Changing a minibinder against a Comamonadaceae lipoprotein SmpA/OmlA domain-containing protein

Target sequence: MHSPRSCAIAFLVAAALAACANQPPTASGLAMGASQAEARSLWGEPLAVYASKQGSIWFYDTGVRTLQRQRIVFDAQGRVQQQGSAWSRAAFAQVQPGWDSQQVLHHFGPPIRQEAPRSSILQERDDAPQERLRASRPPATAQAKHWLYGFREHTRYYAVVLTVENGRVTAVNIQEDMPQNSF

Starting binder: DRALMRAAYRRSPRLRKFMRLAMELHDRIEERNEAQGPGEPLRNNPLFRRLKRAYRRFVREVERRYERGDLDIDEILDEYEPLLEAIRADV

In silico complex, binder last:
Amino acid sequence: MHSPRSCAIAFLVAAALAACANQPPTASGLAMGASQAEARSLWGEPLAVYASKQGSIWFYDTGVRTLQRQRIVFDAQGRVQQQGSAWSRAAFAQVQPGWDSQQVLHHFGPPIRQEAPRSSILQERDDAPQERLRASRPPATAQAKHWLYGFREHTRYYAVVLTVENGRVTAVNIQEDMPQNSF
Amino acid sequence: DRALMRAAYRRSPRLRKFMRLAMELHDRIEERNEAQGPGEPLRNNPLFRRLKRAYRRFVREVERRYERGDLDIDEILDEYEPLLEAIRADV
């Protein structure tokens, strides 16, 4: 049978360990004004770093199945100026045709992957003669690419597909899709 | 591989429910594991191992039947849904 003192001691130790436990990247983030060295010490190496006029933009993933990415803006002195969750319905809803691809990277970081748009049977039929003609030309940098992002709301996963042509977003599609899971 | 599962997911409301249940159980098992204080990693948790095994076997069976040309997702779900429900009952 458990004594009240044993339960209280166990509770206090558990609370203390939770307070000292690892802090995964969270919405509460780093202390304002924290340095880049402090970020690396707490969360490790960033997934991506981009230079900006005022400093740098860092990204961290919190986990494969969470589809959460922290974005941290450091000022020119390497101190946290802004931070928060980068991948959400609200964040992706801001994307419009005409955004350049660097703007996308600075807002969301690198996509999960980039891939050529898949064609339907009808599109493949329509493209076959043109593909033979285009095979005699330099590879087109104008060819559309799908940049895949995502976000999670409870147990629902949403794929975000940005169509990028000539370094600019031309379409945005958000739809529920299969969970990304690393079981 | 993932292309096959994604296509099936898009066509089968029943598969969508199955996979969402797997994600719910993953979340609940992880939360329970963390609530037990400092202890073993999630990968050693018995409920998590049961869930992972059941899910991986499900995916493997889908792929195997597809390669044979006799995939019926509902037949496989009939076999694996009770495994997840048994795990759910233990969480």
């Amino acid at each position: 049978m458990h004594s009240p003192r044993s339960c209280a001691i166990a509770f206090l130790v558990a609370a203390a360990l939770a307070a000292c436990a690892n802090q995964p990247p969270t919405a509460s983030g780093l202390a304002m004004g924290a340095s880049q060295a402090e970020a690396r010490s707490l969360w490790g190496e960033p997934l991506a770093v981009y230079a900006s006029k005022q400093g740098s933009i860092w990204f961290y993933d919190t986990g494969v199945r969470t589809l959460q990415r922290q974005r941290i803006v450091f000022d020119a002195q390497g101190r946290v100026q802004q931070q928060g969750s980068a991948w959400s319905r609200a964040a992706f809803a801001q994307v419009q045709p005409g955004w350049d691809s660097q703007q996308v990277l600075h807002h969301f970081g690198p996509p999960i992957r980039q891939e050529a748009p898949r064609s339907s049977i009808l599109q493949e039929r329509d493209d076959a003669p043109q593909e033979r003609l285009r095979a005699s030309r330099p590879p087109a940098t104008a060819q559309a690419k799908h940049w895949l992002y995502g976000f999670r709301e409870h147990t629902r996963y949403y794929a975000v597909v940005l169509t990028v042509e000539n370094g600019r977003v031309t379409a945005v599609n958000i739809q529920e899709d299969m969970p990304q899971n690393s079981f | 591989d993932r292309a096959l599962m994604r296509a099936a997911y898009r066509r089968s409301p029943r598969l969508r429910k199955f996979m969402r249940l797997a994600m719910e159980l993953h979340d609940r098992i992880e939360e329970r594991n963390e609530a037990q204080g400092p202890g073993e990693p999630l990968r050693n948790n018995p409920l998590f191992r049961r869930l992972k095994r059941a899910y991986r076997r499900f995916v493997r069976e889908v792929e195997r039947r597809y390669e044979r040309g006799d995939l019926d997702i509902d037949e496989i779900l009939d076999e694996y849904e009770p495994l997840l429900e048994a795990i759910r009952a233990d969480v």

All structures and outcomes here are computed predictions, not laboratory measurements.

1. Which is predicted to bind more tightly, the H26W+F48S+Y55F mutant or the template (the best design so far, here the starting binder)? Result: The template. Trp26 still rests against target Arg65 and Phe183, and Phe55 against Phe183, but little Ser48 loses the contact that Phe48 makes with that ring. Thinner hydrophobic cover may be the cost, although the binder also shifts and no change is tested alone.

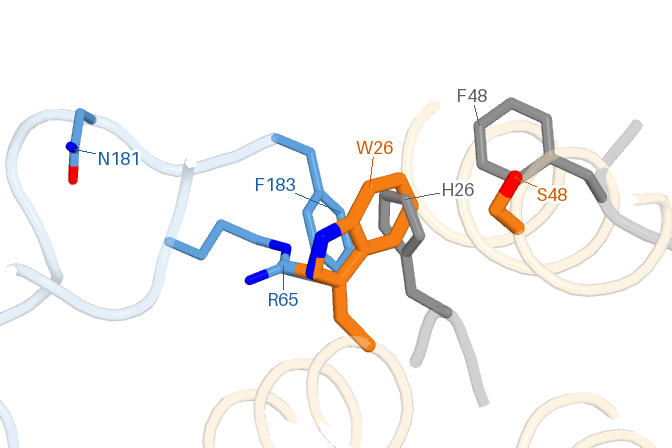
H26W and F48S near target Arg65 and Phe183, with old side chains gray, new ones orange and target residues blue. The close-ups each come from a single predicted structure, whose polar contacts are dashed; the text counts only contacts that most of the models share.

2. What is the predicted effect of Y9L+E30L+Y55N on binding? Result: Strongly negative. In the template, Tyr9 lies along target residues 176–179 and hydrogen-bonds to Glu176, Glu30 forms a salt bridge with target Arg65, and Tyr55 touches target Phe183. The mutant cannot be placed reliably, perhaps because it disturbs all these sites at once.

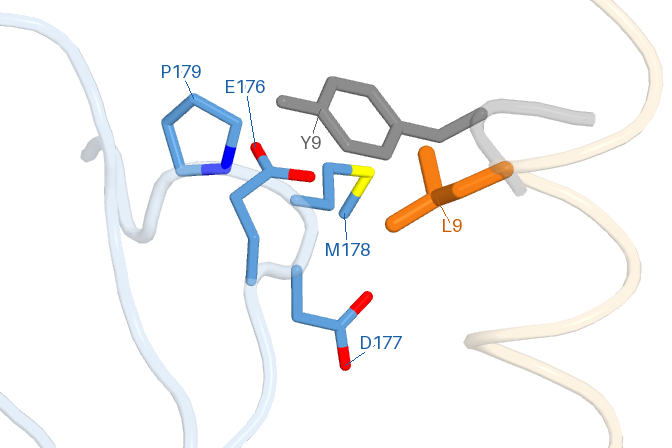
Y9L, overlaid on the template's pose, beside target Glu176, Asp177, Met178 and Pro179.

3. Does predicted binding rise after A22H+E24A+R56Y? Result: No, it falls. His22 reaches target Phe183 better than alanine does, while position 24 only grazes target Thr155 either way. However, Tyr56 drops the hydrogen bond from Arg56 to the Phe183 backbone, and binder Leu51 loses that ring. These losses may outweigh the new contact.

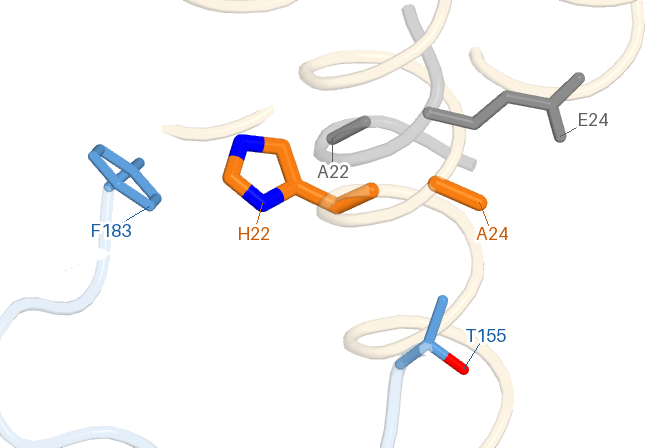
A22H and E24A with target Thr155 and Phe183.

4. Between the Y9W mutant and the template, which has the higher predicted affinity? Result: The mutant, which becomes the template. Trp9, in the first helix, covers the same target stretch as tyrosine: Glu176, Asp177, Met178 and Pro179. It gives up the hydrogen bond to Glu176, and binder Arg10 and Arg20 lose their salt bridges to Asp177 and Glu176. The broader ring probably packs well enough to compensate.

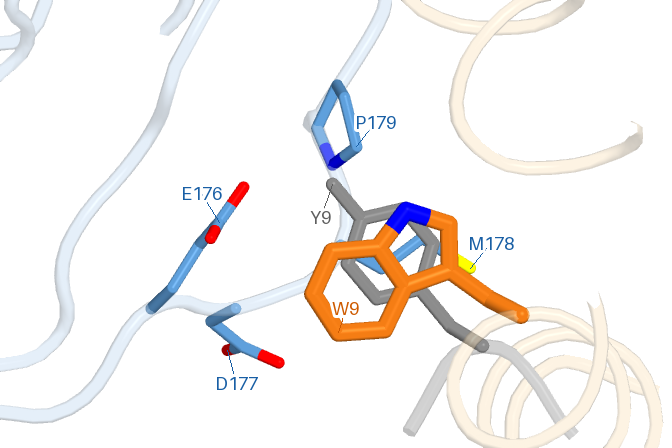
Y9W against target Glu176, Asp177, Met178 and Pro179.

5. How is R6N expected to affect binding? Result: Negatively. Asn6 keeps the first helix's contact with target Met178, but trades the salt bridge to target Asp177 for a hydrogen bond to target Glu124. Binder Arg20 regains its bridge to target Glu176, yet the mutant still trails, suggesting that positive charge matters at position 6.

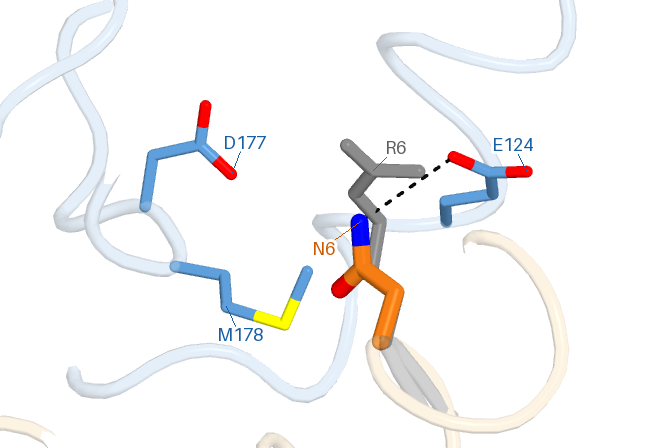
R6N near target Glu124, Asp177 and Met178, with the template overlaid on the new pose.

6. Is binding predicted to increase with R10L+M23D+H26E? Result: No, it drops sharply, and no dependable pose emerges. Arg10 has no lasting target contact in the template, but Met23 nestles among target Arg65, Thr155, Tyr157, Pro179 and Asn181, while His26 hydrogen-bonds to Arg65 and touches target Phe183. Burying acidic groups against Pro179 and the aromatic rings is plausibly costly, even with an arginine nearby.

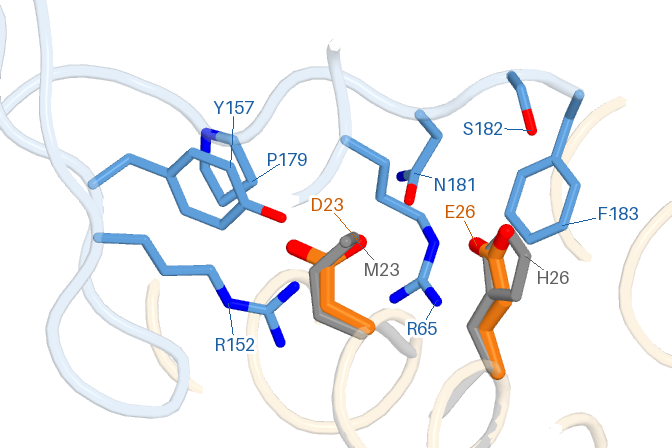
M23D and H26E, overlaid on the template's pose, near target Arg65, Tyr157, Pro179 and Phe183.

7. Which should bind better in the model, the R20K+R56I mutant or the template? Result: The template. Lys20 forms a salt bridge to target Glu176 and still touches target Thr155, but loses arginine's packing on target Arg156 while remaining near its like charge. Ile56 gives up a faint contact with target Phe183. Either loss could contribute.

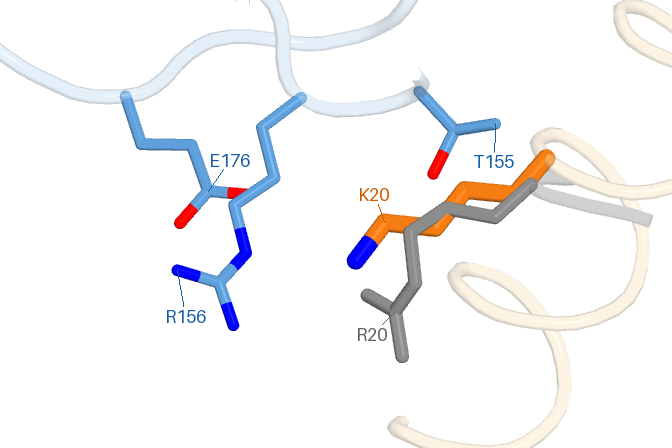
R20K beside target Thr155, Arg156 and Glu176.

8. What effect does E24N have on computed binding? Result: Neutral, so the template stays. Both side chains, in the second helix, merely brush target Thr155, which suggests that this position is peripheral. The salt bridge from binder Arg20 to target Glu176 returns without evident benefit.

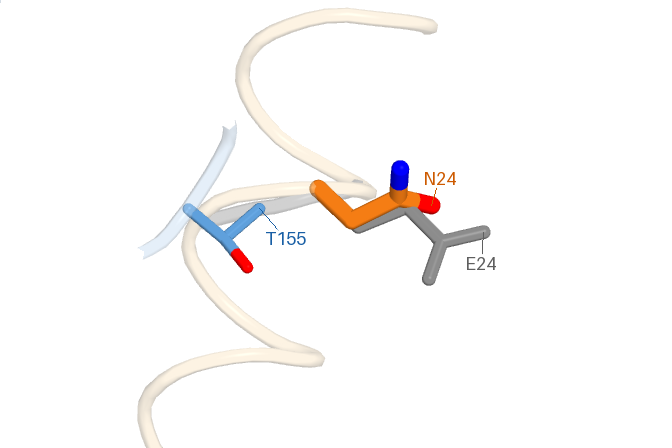
E24N near target Thr155, with the template overlaid on the new pose.

9. Does M5I+E30Q raise the predicted affinity? Result: No, it lowers it. Ile5 sits against target Met178 as methionine does, whereas uncharged Gln30 hardly reaches target Arg65, glutamate's salt-bridge partner. The missing charge pair is the likelier cause, though the changes are not separated.

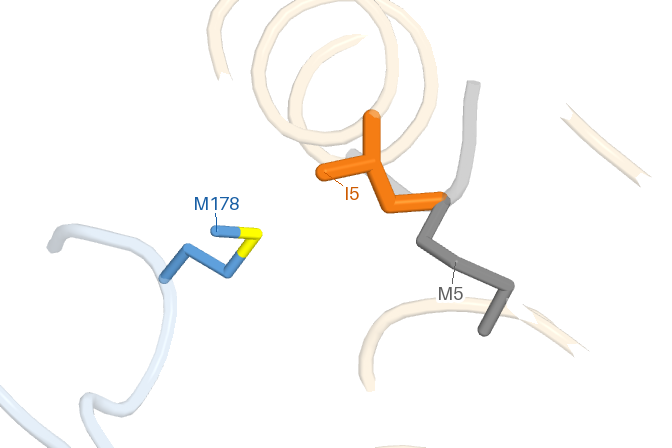
M5I against target Met178.

10. Which is the tighter predicted binder, the R2Q+M5L+R20K mutant or the template? Result: The template. Gln2 exchanges arginine's hydrogen bond to target Gln180 for contact with target Met178, which Leu5 also retains. Lys20 leaves target Arg156 and only skims Thr155, and binder His26 loses its hydrogen bond to target Arg65. Both Lys20 mutants fare worse, hinting that arginine's flat end group packs better here, but both carry other changes.

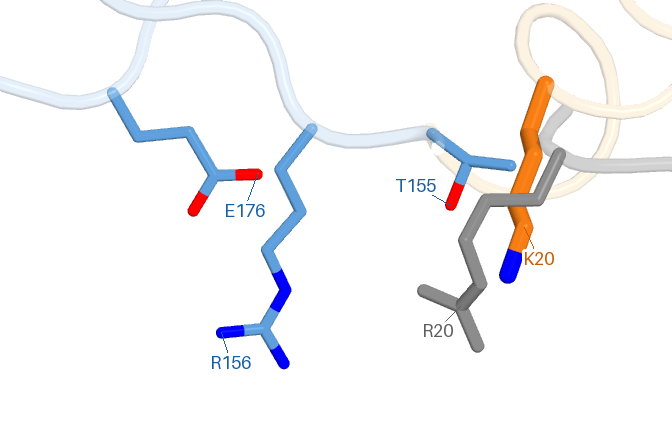
R20K with target Thr155, Arg156 and Glu176.

11. What is the modelled effect of M23V+E34A+R65A on binding? Result: Positive, and all three changes enter the template. Val23 keeps target Thr155, Tyr157 and Pro179 while giving up methionine's reach to target Arg65 and Asn181. The binder's own positions 34 and 65 make no lasting target contact before or after. Compact valine may fit this patch more neatly, but the contacts do not establish which change helps.

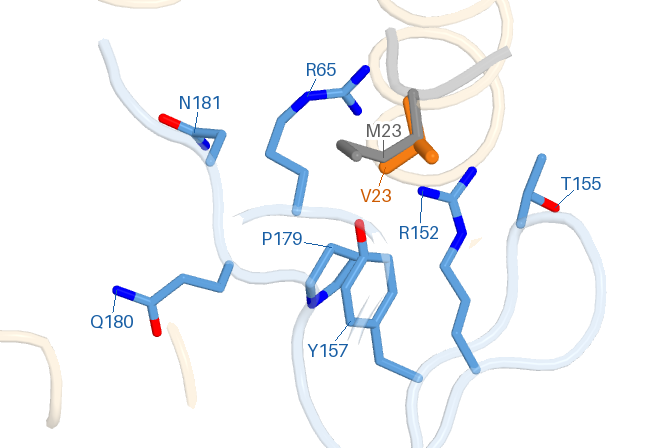
M23V among target Arg65, Thr155, Tyr157, Pro179 and Asn181.

12. Does computed binding go up after V23S+K52Y? Result: No, it falls steeply, and the binder moves. Ser23 hydrogen-bonds to target Arg65 and Tyr157 and still touches Pro179, but loses valine's packing on Thr155 and Tyr157. Tyr52 lies against target Phe183, as lysine does. Polar bonds seem a poor substitute for nonpolar contact at position 23, although Tyr52 may share the blame.

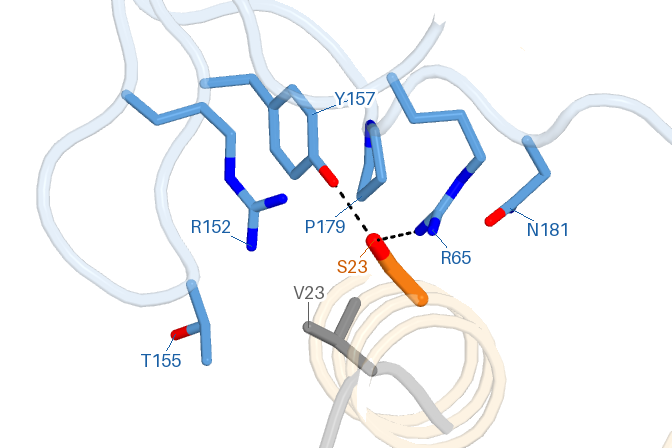
V23S near target Arg65, Thr155, Tyr157 and Pro179.

13. Comparing the V23Y+D27W mutant with the template, which is expected to hold the target more tightly? Result: The template, by a wide margin. Tyr23 touches target Pro179 and Asn181 but leaves Thr155 and Tyr157, perhaps being too bulky for valine's niche. Trp27 leans on target Thr66 and Arg152, but cannot replace aspartate's salt bridges to target Arg65 and Arg152.

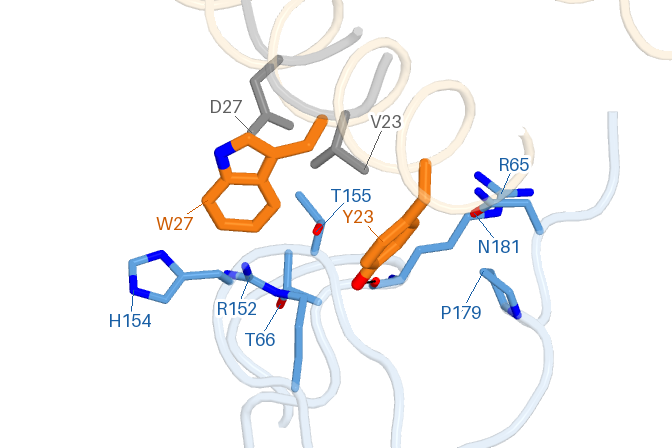
V23Y and D27W near target Arg65, Thr66, Arg152, Pro179 and Asn181.

14. What is the predicted effect of P38G on binding? Result: Neutral, and the template is kept. Position 38 lies in a binder loop where neither proline nor glycine holds a target contact, so any added flexibility appears to matter little.

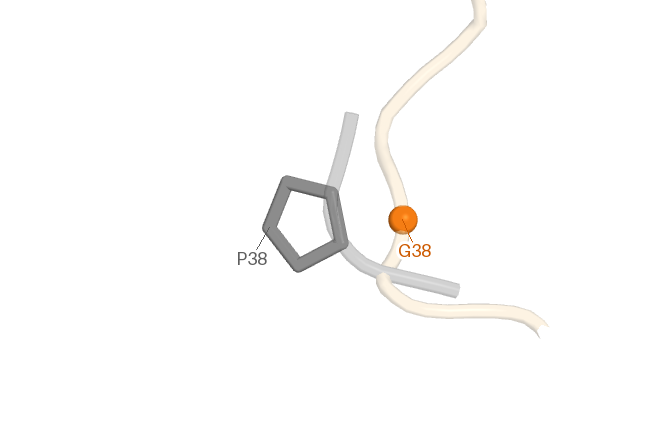
P38G, with the template overlaid on the new pose and no target residue close enough to draw.

15. Is binding expected to rise after E30G? Result: No, it falls. Gly30 removes the salt bridge to target Arg65, and binder Asp27 and His26 lose their bridge and packing with the same arginine. Binder Arg2 also leaves target Met178. Glu30 probably holds Arg65 in place for its neighbors, consistent with the setbacks of the Leu30 and Gln30 mutants. Glycine may also loosen the helix.

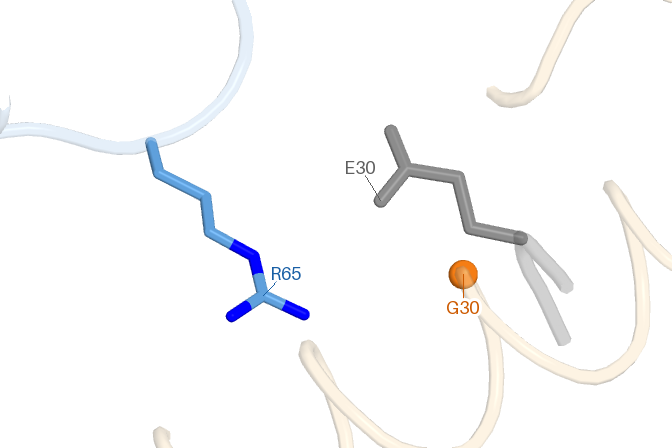
E30G beside target Arg65.

16. Which has the stronger predicted binding, the R6K+N33H mutant or the template? Result: The mutant, so both changes are kept. Lys6 preserves arginine's salt bridge to target Asp177 and its contact with Met178, while neither Asn33 nor His33 engages the target steadily. These contacts do not explain the gain or show which change supplies it.

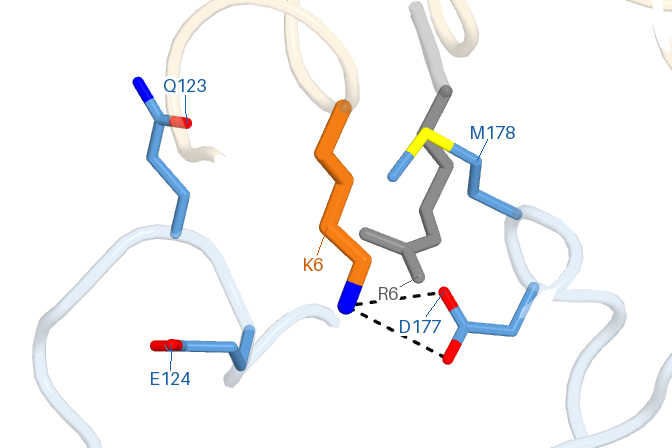
R6K near target Glu124, Asp177 and Met178.

The best design overall carries R6K+Y9W+M23V+N33H+E34A+R65A. It has a confidently modelled interface and is predicted to bind far better than the starting binder.

Final binder: DRALMKAAWRRSPRLRKFMRLAVELHDRIEERHAAQGPGEPLRNNPLFRRLKRAYRRFVREVERAYERGDLDIDEILDEYEPLLEAIRADV

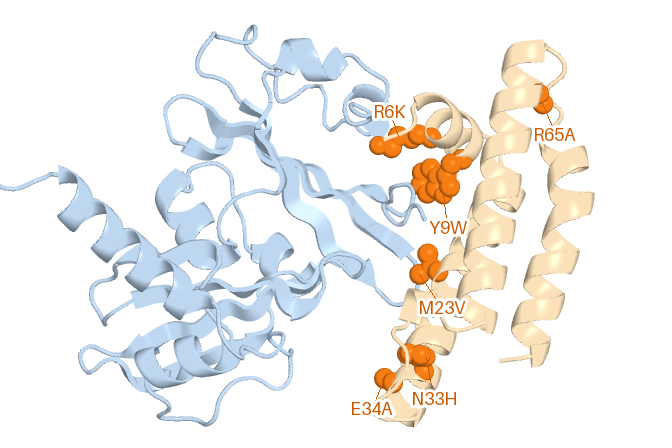
The whole final complex, with the target pale blue, the binder pale orange and side chains that differ from the start as orange spheres.

What does this target want from a binder? Along target residues 176–179, the predictions favor a broad aromatic ring at binder position 9, with tryptophan ahead of tyrosine, and lysine or arginine at position 6 to pair with Asp177. Binder Met5 and Met19 add nonpolar cover for target Met178.

In the second helix, they favor acidic Asp27 and Glu30 facing target Arg65, with Asp27 also reaching target Arg152 and His26 hydrogen-bonding to Arg65. Position 23 appears to need a modest hydrophobic side chain, such as valine, against target Thr155, Tyr157 and Pro179. Arginine seems preferable at position 20, beside target Thr155 and Arg156. Target Phe183 is enclosed by binder His26, Phe48, Leu51, Lys52 and Tyr55, with Arg56 bonding to its backbone.

The predictions argue against removing the charge at binder positions 6, 27 or 30, putting polar or bulky aromatic residues at 23, or stripping the cover from target Phe183, though much of this evidence comes from combined changes. An extra hydrogen bond or salt bridge does not by itself promise better predicted binding, especially when packing is lost in exchange.